Client: The target is a glycoside hydrolase family 2 domain-containing protein from Prevotellaceae.

Target sequence: MALKLVPDMETWHADGKDLMHVHIYAVDKKGRRVLNVKDAKAFDKLTFTVKGDANIVAVDNGNIASDELHIGKIQLEKSIQRNLFQGSALVILRAGDKPGKIELSVAGEKMRAKKLVLNTK

Starting nanobody sequence: EVQLVESGGGLVQAGGSLRLFCAASGFTVSSATTAWLRQAPGKRREWVALILARGPTVYAKSVKDRFTISRDNAKNTVSLQMNSLKPEDTAIYFCAKYNSEDFKASWSWGQGTQVTVSS

Here is the predicted structure of the unmutated complex.
Amino acid sequence: MALKLVPDMETWHADGKDLMHVHIYAVDKKGRRVLNVKDAKAFDKLTFTVKGDANIVAVDNGNIASDELHIGKIQLEKSIQRNLFQGSALVILRAGDKPGKIELSVAGEKMRAKKLVLNTK
Amino acid sequence: EVQLVESGGGLVQAGGSLRLFCAASGFTVSSATTAWLRQAPGKRREWVALILARGPTVYAKSVKDRFTISRDNAKNTVSLQMNSLKPEDTAIYFCAKYNSEDFKASWSWGQGTQVTVSS
């Protein structure tokens, strides 16, 4: 099983306030979504890391029963751990002020890191 | 079909308050990630506030503690309470709904409502 990272926009502005929304999907070898939480054990405690002038604002997996930290105190964080829920999660990034390359990495304990390269302008 | 219709904009003095409403159809606001954005003349559209599907909220630093995003599940609306308004809050305000169909991340937008804050 693997991850697929889908950004909501190609253009992301380095104005210290613009947001990028990246949807994370668990997929099988044929690229189909994996929705069963039990099958997604390799995606327990995924680590989300940002390199470049941007920060993680929130990771929301849609699980209303969860007590996981999703927003707020992570606003200045470069890395956070979060489970997927029903095979997906939404990552929200806020750009800094310096245009450049931003790399979002998502890694699990027993999987190769999946990376998405974004650019702020 | 997803539709979003904003209302509640108008002219207000600095320091005043307004409440914007977004009537939603084609989806249930209680389980959706929705947002307010704004666009001032000559500026890019900027994110103002989000309410995530789980209920947590995210605010632009310039509006934090002044603006509150909320949902009314019975009326299927999203609202933005705007307090302590400043002239720099003058903009067209848009309601948006996050679309998370398989492998597509996008937003549906309303037509906007004008907010003008006079000094």

Consultant: All the structures and binding changes we discuss are computed predictions, not experimental observations.

Client: Numbering sequentially along each chain, the first step is Y98R in the binder's CDR3. The tyrosine hydrogen-bonds to target H23 and rests against both H23 and L90. What happens?

Consultant: It scores far below the parent, meaning the best design so far. No reliable binding pose emerges. A flexible, charged arginine probably cannot reproduce the tyrosine's fit on this patch.

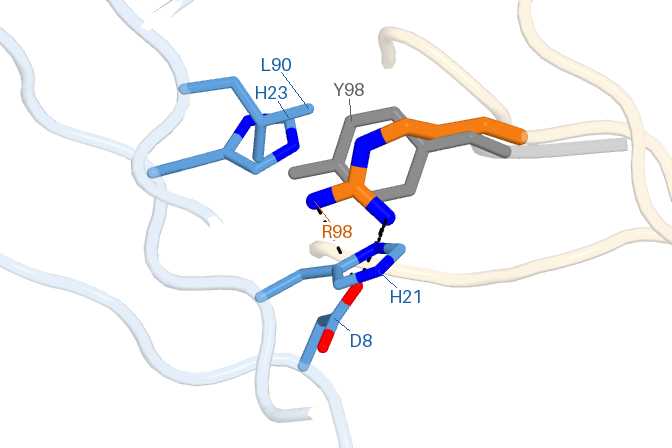
Y98R, with the old side chain gray, the new one orange, and target D8, H21, H23 and L90 blue. Only one of the repeated predictions is pictured each time, with dashes for its possible hydrogen bonds; the discussion ignores those that don't recur across predictions.

Client: In CDR2, Y59 hydrogen-bonds through its backbone to target R94. What does Y59N do?

Consultant: The mutation is computed to be strongly unfavorable, and the binder's placement becomes uncertain. Asparagine has the same backbone atoms, so that contact doesn't explain it. The ring may support the nanobody's own structure.

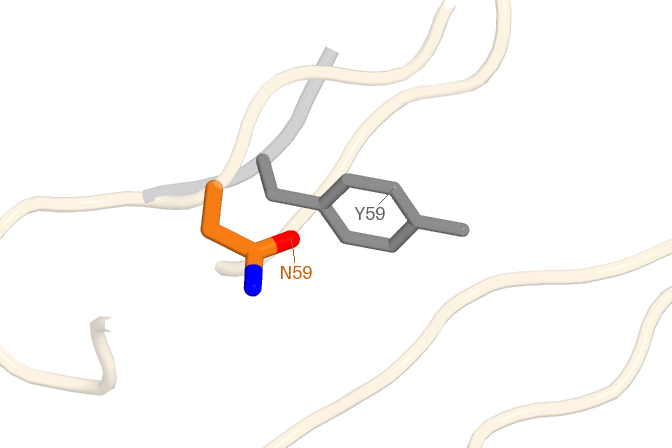
Y59N, with no target residue near enough to draw.

Client: And F103L? This CDR3 phenylalanine sits among target K4, Y25, V27 and R33.

Consultant: It underperforms badly in silico, with no dependable pose. Leucine is also hydrophobic, but spanning those residues likely takes a broad, flat ring.

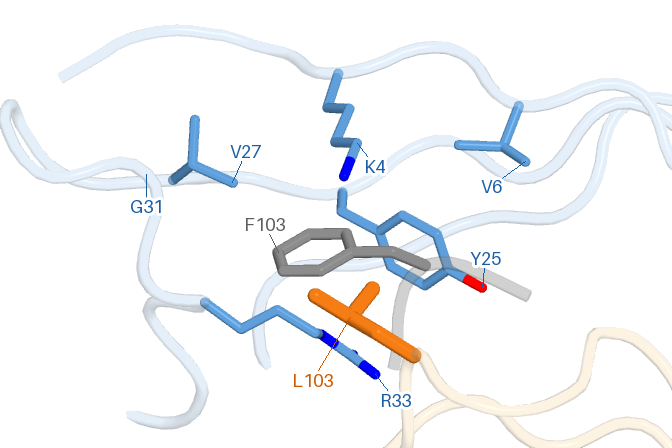
F103L beside target K4, V6, Y25, V27, G31 and R33.

Client: L52Y changes a CDR2 leucine that lies against target D60. How does it fare?

Consultant: It scores far below the parent. The complex is no longer predicted with confidence, perhaps because tyrosine is too bulky for the space.

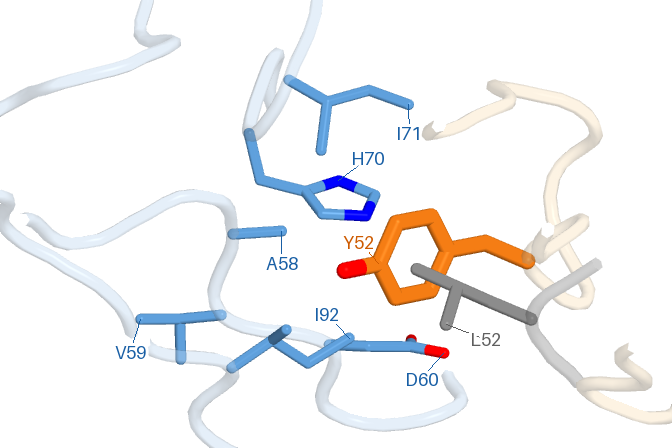
L52Y amid target A58, V59, D60, H70, I71 and I92.

Client: S100 in CDR3 touches target H23, and its backbone hydrogen-bonds to target Y25. What about S100Y?

Consultant: That is computed to be unfavorable. There is no trustworthy pose to inspect, but a large ring could crowd the loop where it approaches the target's strand.

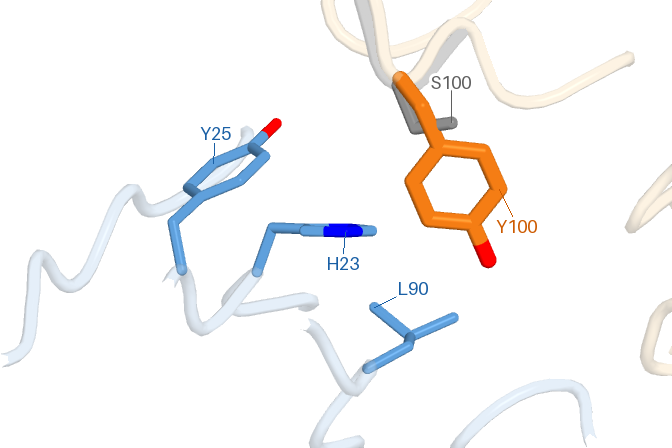
S100Y laid onto the parent's pose, near target H23, Y25 and L90.

Client: Next door, E101 only grazes target Y25. Does E101I matter?

Consultant: It scores about level with the parent and isn't kept. Isoleucine finds no stable contact, while binder S100 trades its backbone hydrogen bond to Y25 for a side-chain one. Position 101 seems to contribute little.

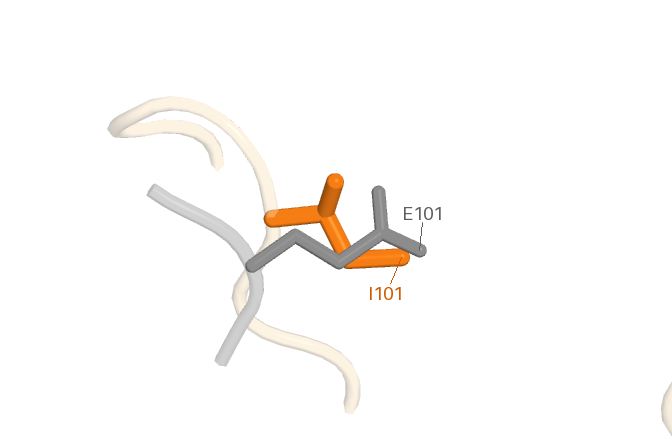
E101I, with no target residue within drawing range.

Client: P56N replaces a CDR2 proline that leans on target I71. What is the result?

Consultant: It outperforms the parent in silico and is carried forward. The asparagine contacts target H70 instead and hydrogen-bonds to it. Reaching H70 may be the benefit, though release from proline's backbone constraint could also help.

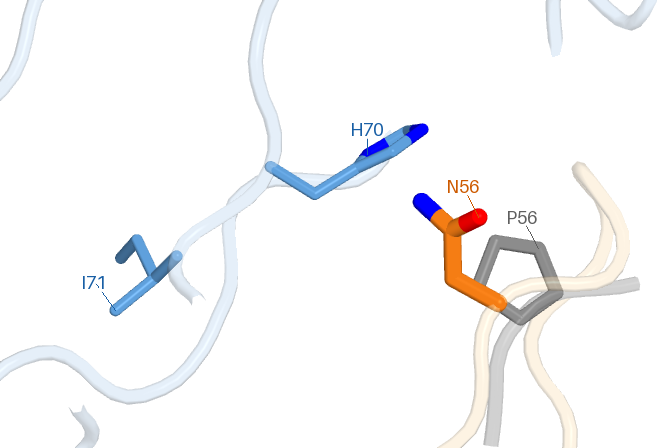
P56N next to target H70 and I71.

Client: In this new parent, S100 still touches target H23. How does S100K do?

Consultant: It is computed to be highly unfavorable. Lysine keeps the H23 contact, but over in CDR2, R54 loses hydrogen bonds to the backbones of target N63 and S66, and N56 no longer packs against H70. A larger residue here may shift the whole binder.

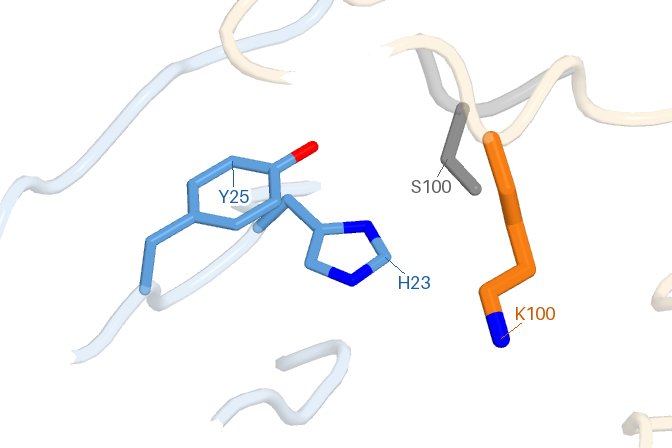
S100K with target H23 and Y25.

Client: W107 in CDR3 hydrogen-bonds to target D8 and lies against target H21. What comes of W107Y?

Consultant: The variant falls far below the parent in score and has no convincing pose. Tyrosine is also an aromatic hydrogen-bond donor, but its geometry presumably cannot serve both partners.

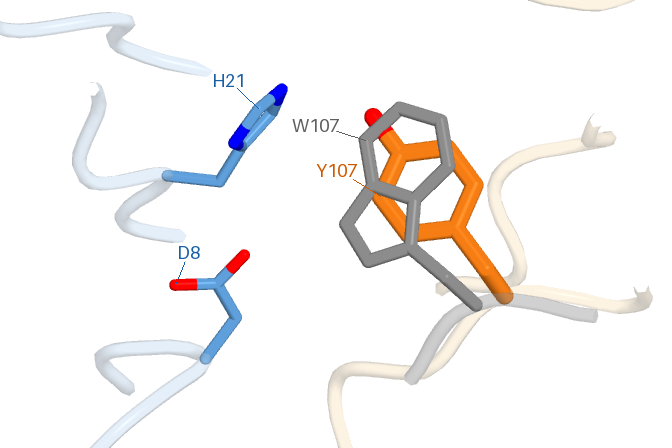
W107Y alongside target D8 and H21.

Client: Nearby in CDR3, A105 contacts target D8. What about A105P?

Consultant: This mutation is computed to be favorable and joins P56N in the parent. Proline touches target V6 and H23 as well as D8, and may stiffen the loop. That apparently outweighs the hydrogen bonds lost from binder W47, A53 and R54 to target D18, D60 and S66, respectively.

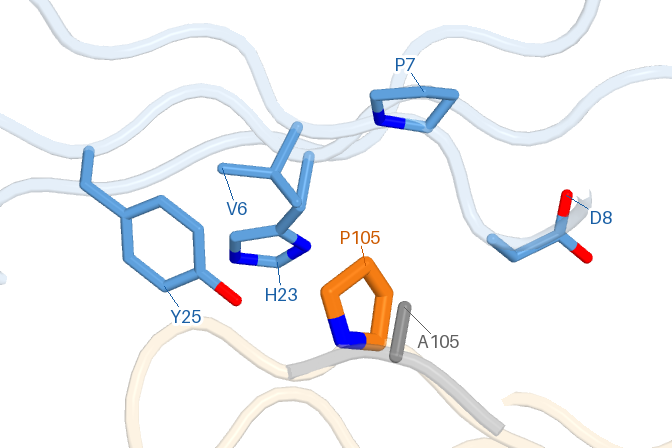
A105P among target V6, P7, D8, H23 and Y25.

Client: Its neighbor K104 makes only glancing contact with target Y25. How does K104L turn out?

Consultant: It underperforms severely in silico, leaving no reliable pose. The contacts don't account for this. Lysine might matter to the loop's own conformation.

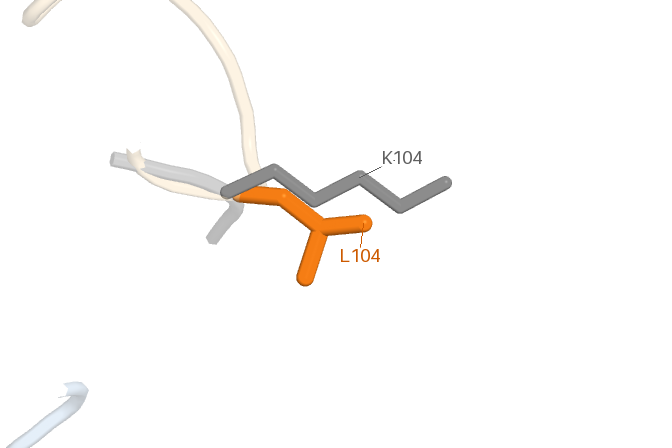
K104L superimposed on the parent's pose, with no target residue close enough to show.

Client: Y98H returns to the tyrosine that hydrogen-bonds to target H23 and packs against H23 and L90. What is predicted?

Consultant: It scores far below the parent. Histidine keeps those contacts, yet binder L52 loses target I92, and binder R54 loses its backbone hydrogen bond to target D60. The smaller ring may reach the same partners only by disturbing how CDR2 sits.

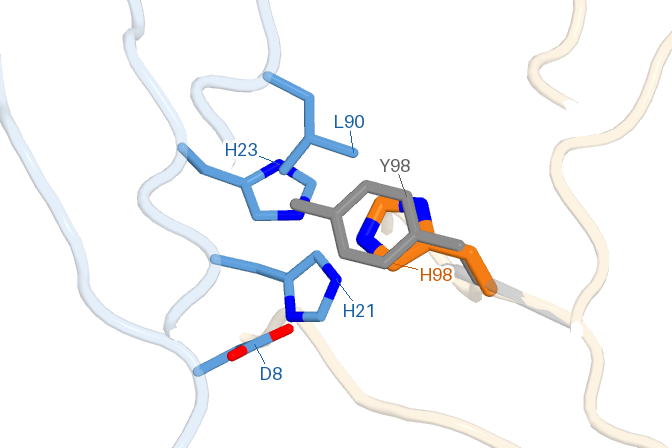
Y98H near target D8, H21, H23 and L90.

Client: T57 in CDR2 just brushes target G72. And T57N?

Consultant: It is computed to be roughly neutral, so threonine stays. Asparagine has no lasting target contact, although binder A53 regains its backbone hydrogen bond to D60. This side chain looks peripheral.

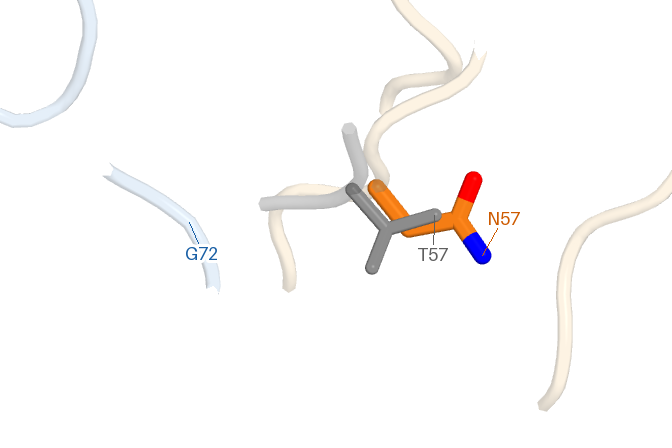
T57N beside target G72.

Client: Binder L52 now rests on target I92 as well as D60. What does L52Y do in this parent?

Consultant: Again it underperforms by a wide margin in silico, without a credible pose. The mutations at 56 and 105 apparently make no room for the ring.

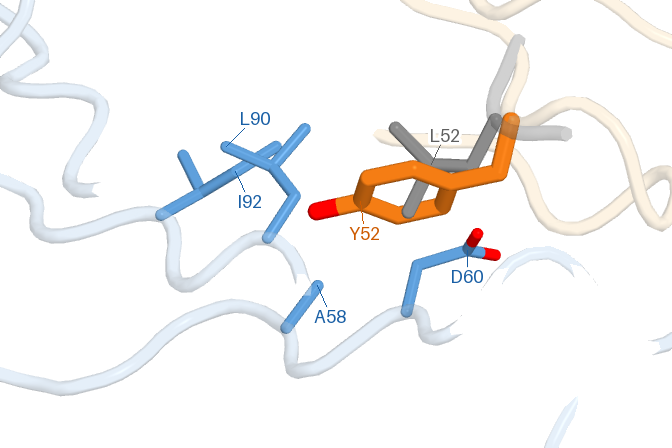
L52Y overlaid on the parent's pose, with target A58, D60, L90 and I92.

Client: R54 in CDR2 lies along target D60, G62 and N63. Its backbone hydrogen-bonds to D60 and its side chain to the backbone of N63, and it sits near the like-charged target R82. What about R54F?

Consultant: It scores below the parent. Phenylalanine settles against target G62 and I64 but forms neither hydrogen bond. Those bonds seem worth more than any relief from charge repulsion.

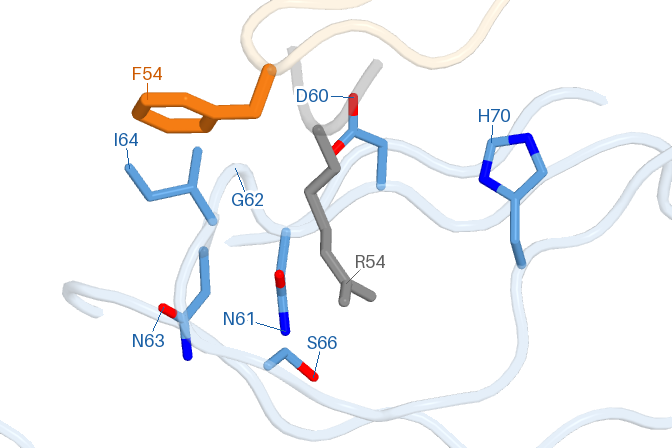
R54F with target D60, N61, G62, N63, I64, S66 and H70.

Client: N56Y replaces the asparagine that touches and hydrogen-bonds to target H70. How does it compare?

Consultant: It performs on a par with the parent in silico, and N56 is retained. Tyrosine packs against target A58 and H70, binder L50 reaches target L19, and R54 gains hydrogen bonds to the backbones of target S66 and E68. These may offset the missing hydrogen bond to H70.

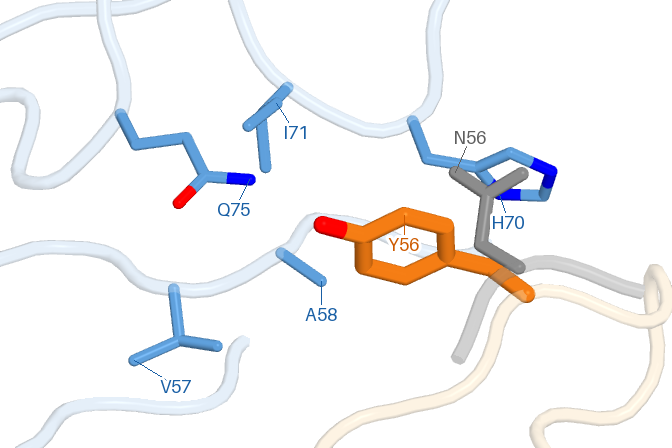
N56Y amid target V57, A58, H70, I71 and Q75.

Client: Binder P105 sits against target V6, D8 and H23. What follows from P105V?

Consultant: The change is computed to be unfavorable. Valine touches the same residues, and binder A53 and R54 even gain hydrogen bonds to target D60 and E68, so the contacts don't explain the drop. Proline's hold on the loop's shape is a plausible reason.

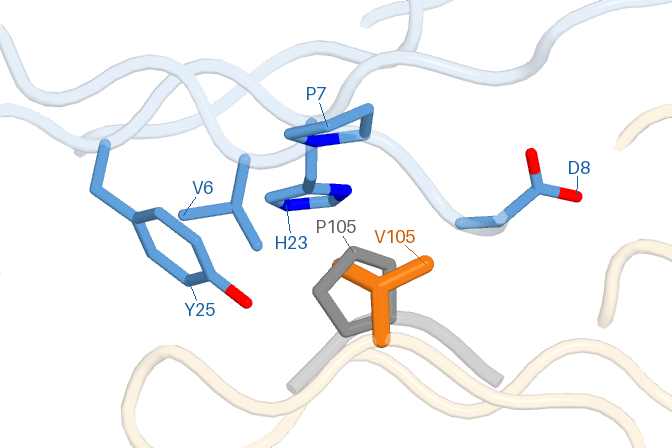
P105V near target V6, P7, D8, H23 and Y25.

Client: And L52N, at the leucine that contacts target D60 and I92?

Consultant: It scores far below the parent and cannot be placed with confidence. Asparagine is close to leucine in size but polar. Together with the tyrosine results, this suggests the site needs both moderate size and a nonpolar surface.

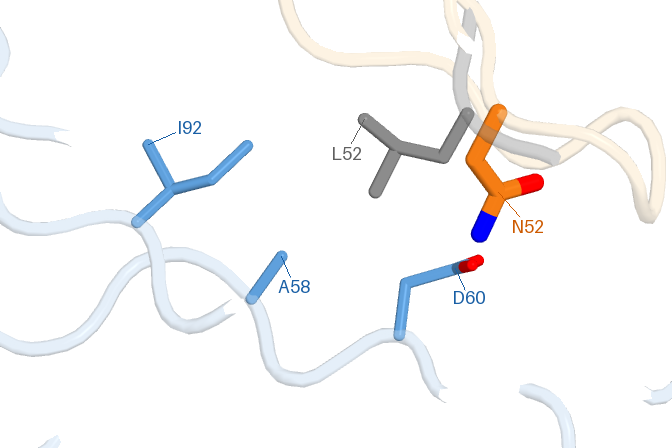
L52N laid onto the parent's pose, beside target A58, D60 and I92.

Client: Which design ranks highest overall?

Consultant: The one carrying P56N and A105P. It scores far above the start, and its interface is predicted with confidence.

Its sequence: EVQLVESGGGLVQAGGSLRLFCAASGFTVSSATTAWLRQAPGKRREWVALILARGNTVYAKSVKDRFTISRDNAKNTVSLQMNSLKPEDTAIYFCAKYNSEDFKPSWSWGQGTQVTVSS

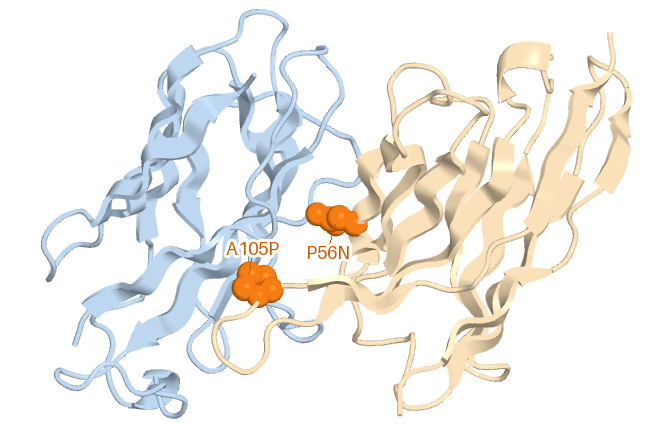
The whole final complex, with the target pale blue, the binder pale orange, and the side chains from P56N and A105P as orange spheres.

Client: So what does this target want from a binder?

Consultant: In CDR3, the predictions favor particular aromatics: Y98 on target H23 and L90, F103 across target K4, Y25, V27 and R33, and W107 at target D8 and H21. They also prefer a small serine at 100 and proline at 105.

In CDR2, they favor leucine at 52 against target D60 and I92, arginine at 54 hydrogen-bonding to target D60 and N63, and a residue at 56 that reaches target H70, either asparagine or tyrosine. Framework R44 and E46 form modelled salt bridges with target D15 and K17, and W47 covers target L19 and H21, though no step tests these.

The predictions argue against bulk at 100, tyrosine or asparagine at 52, and even seemingly mild swaps of those CDR3 aromatics. Binder positions 57 and 101 tolerate the mutations tried, but Y59 and K104 are best kept: a side chain with little target contact is not necessarily free to change.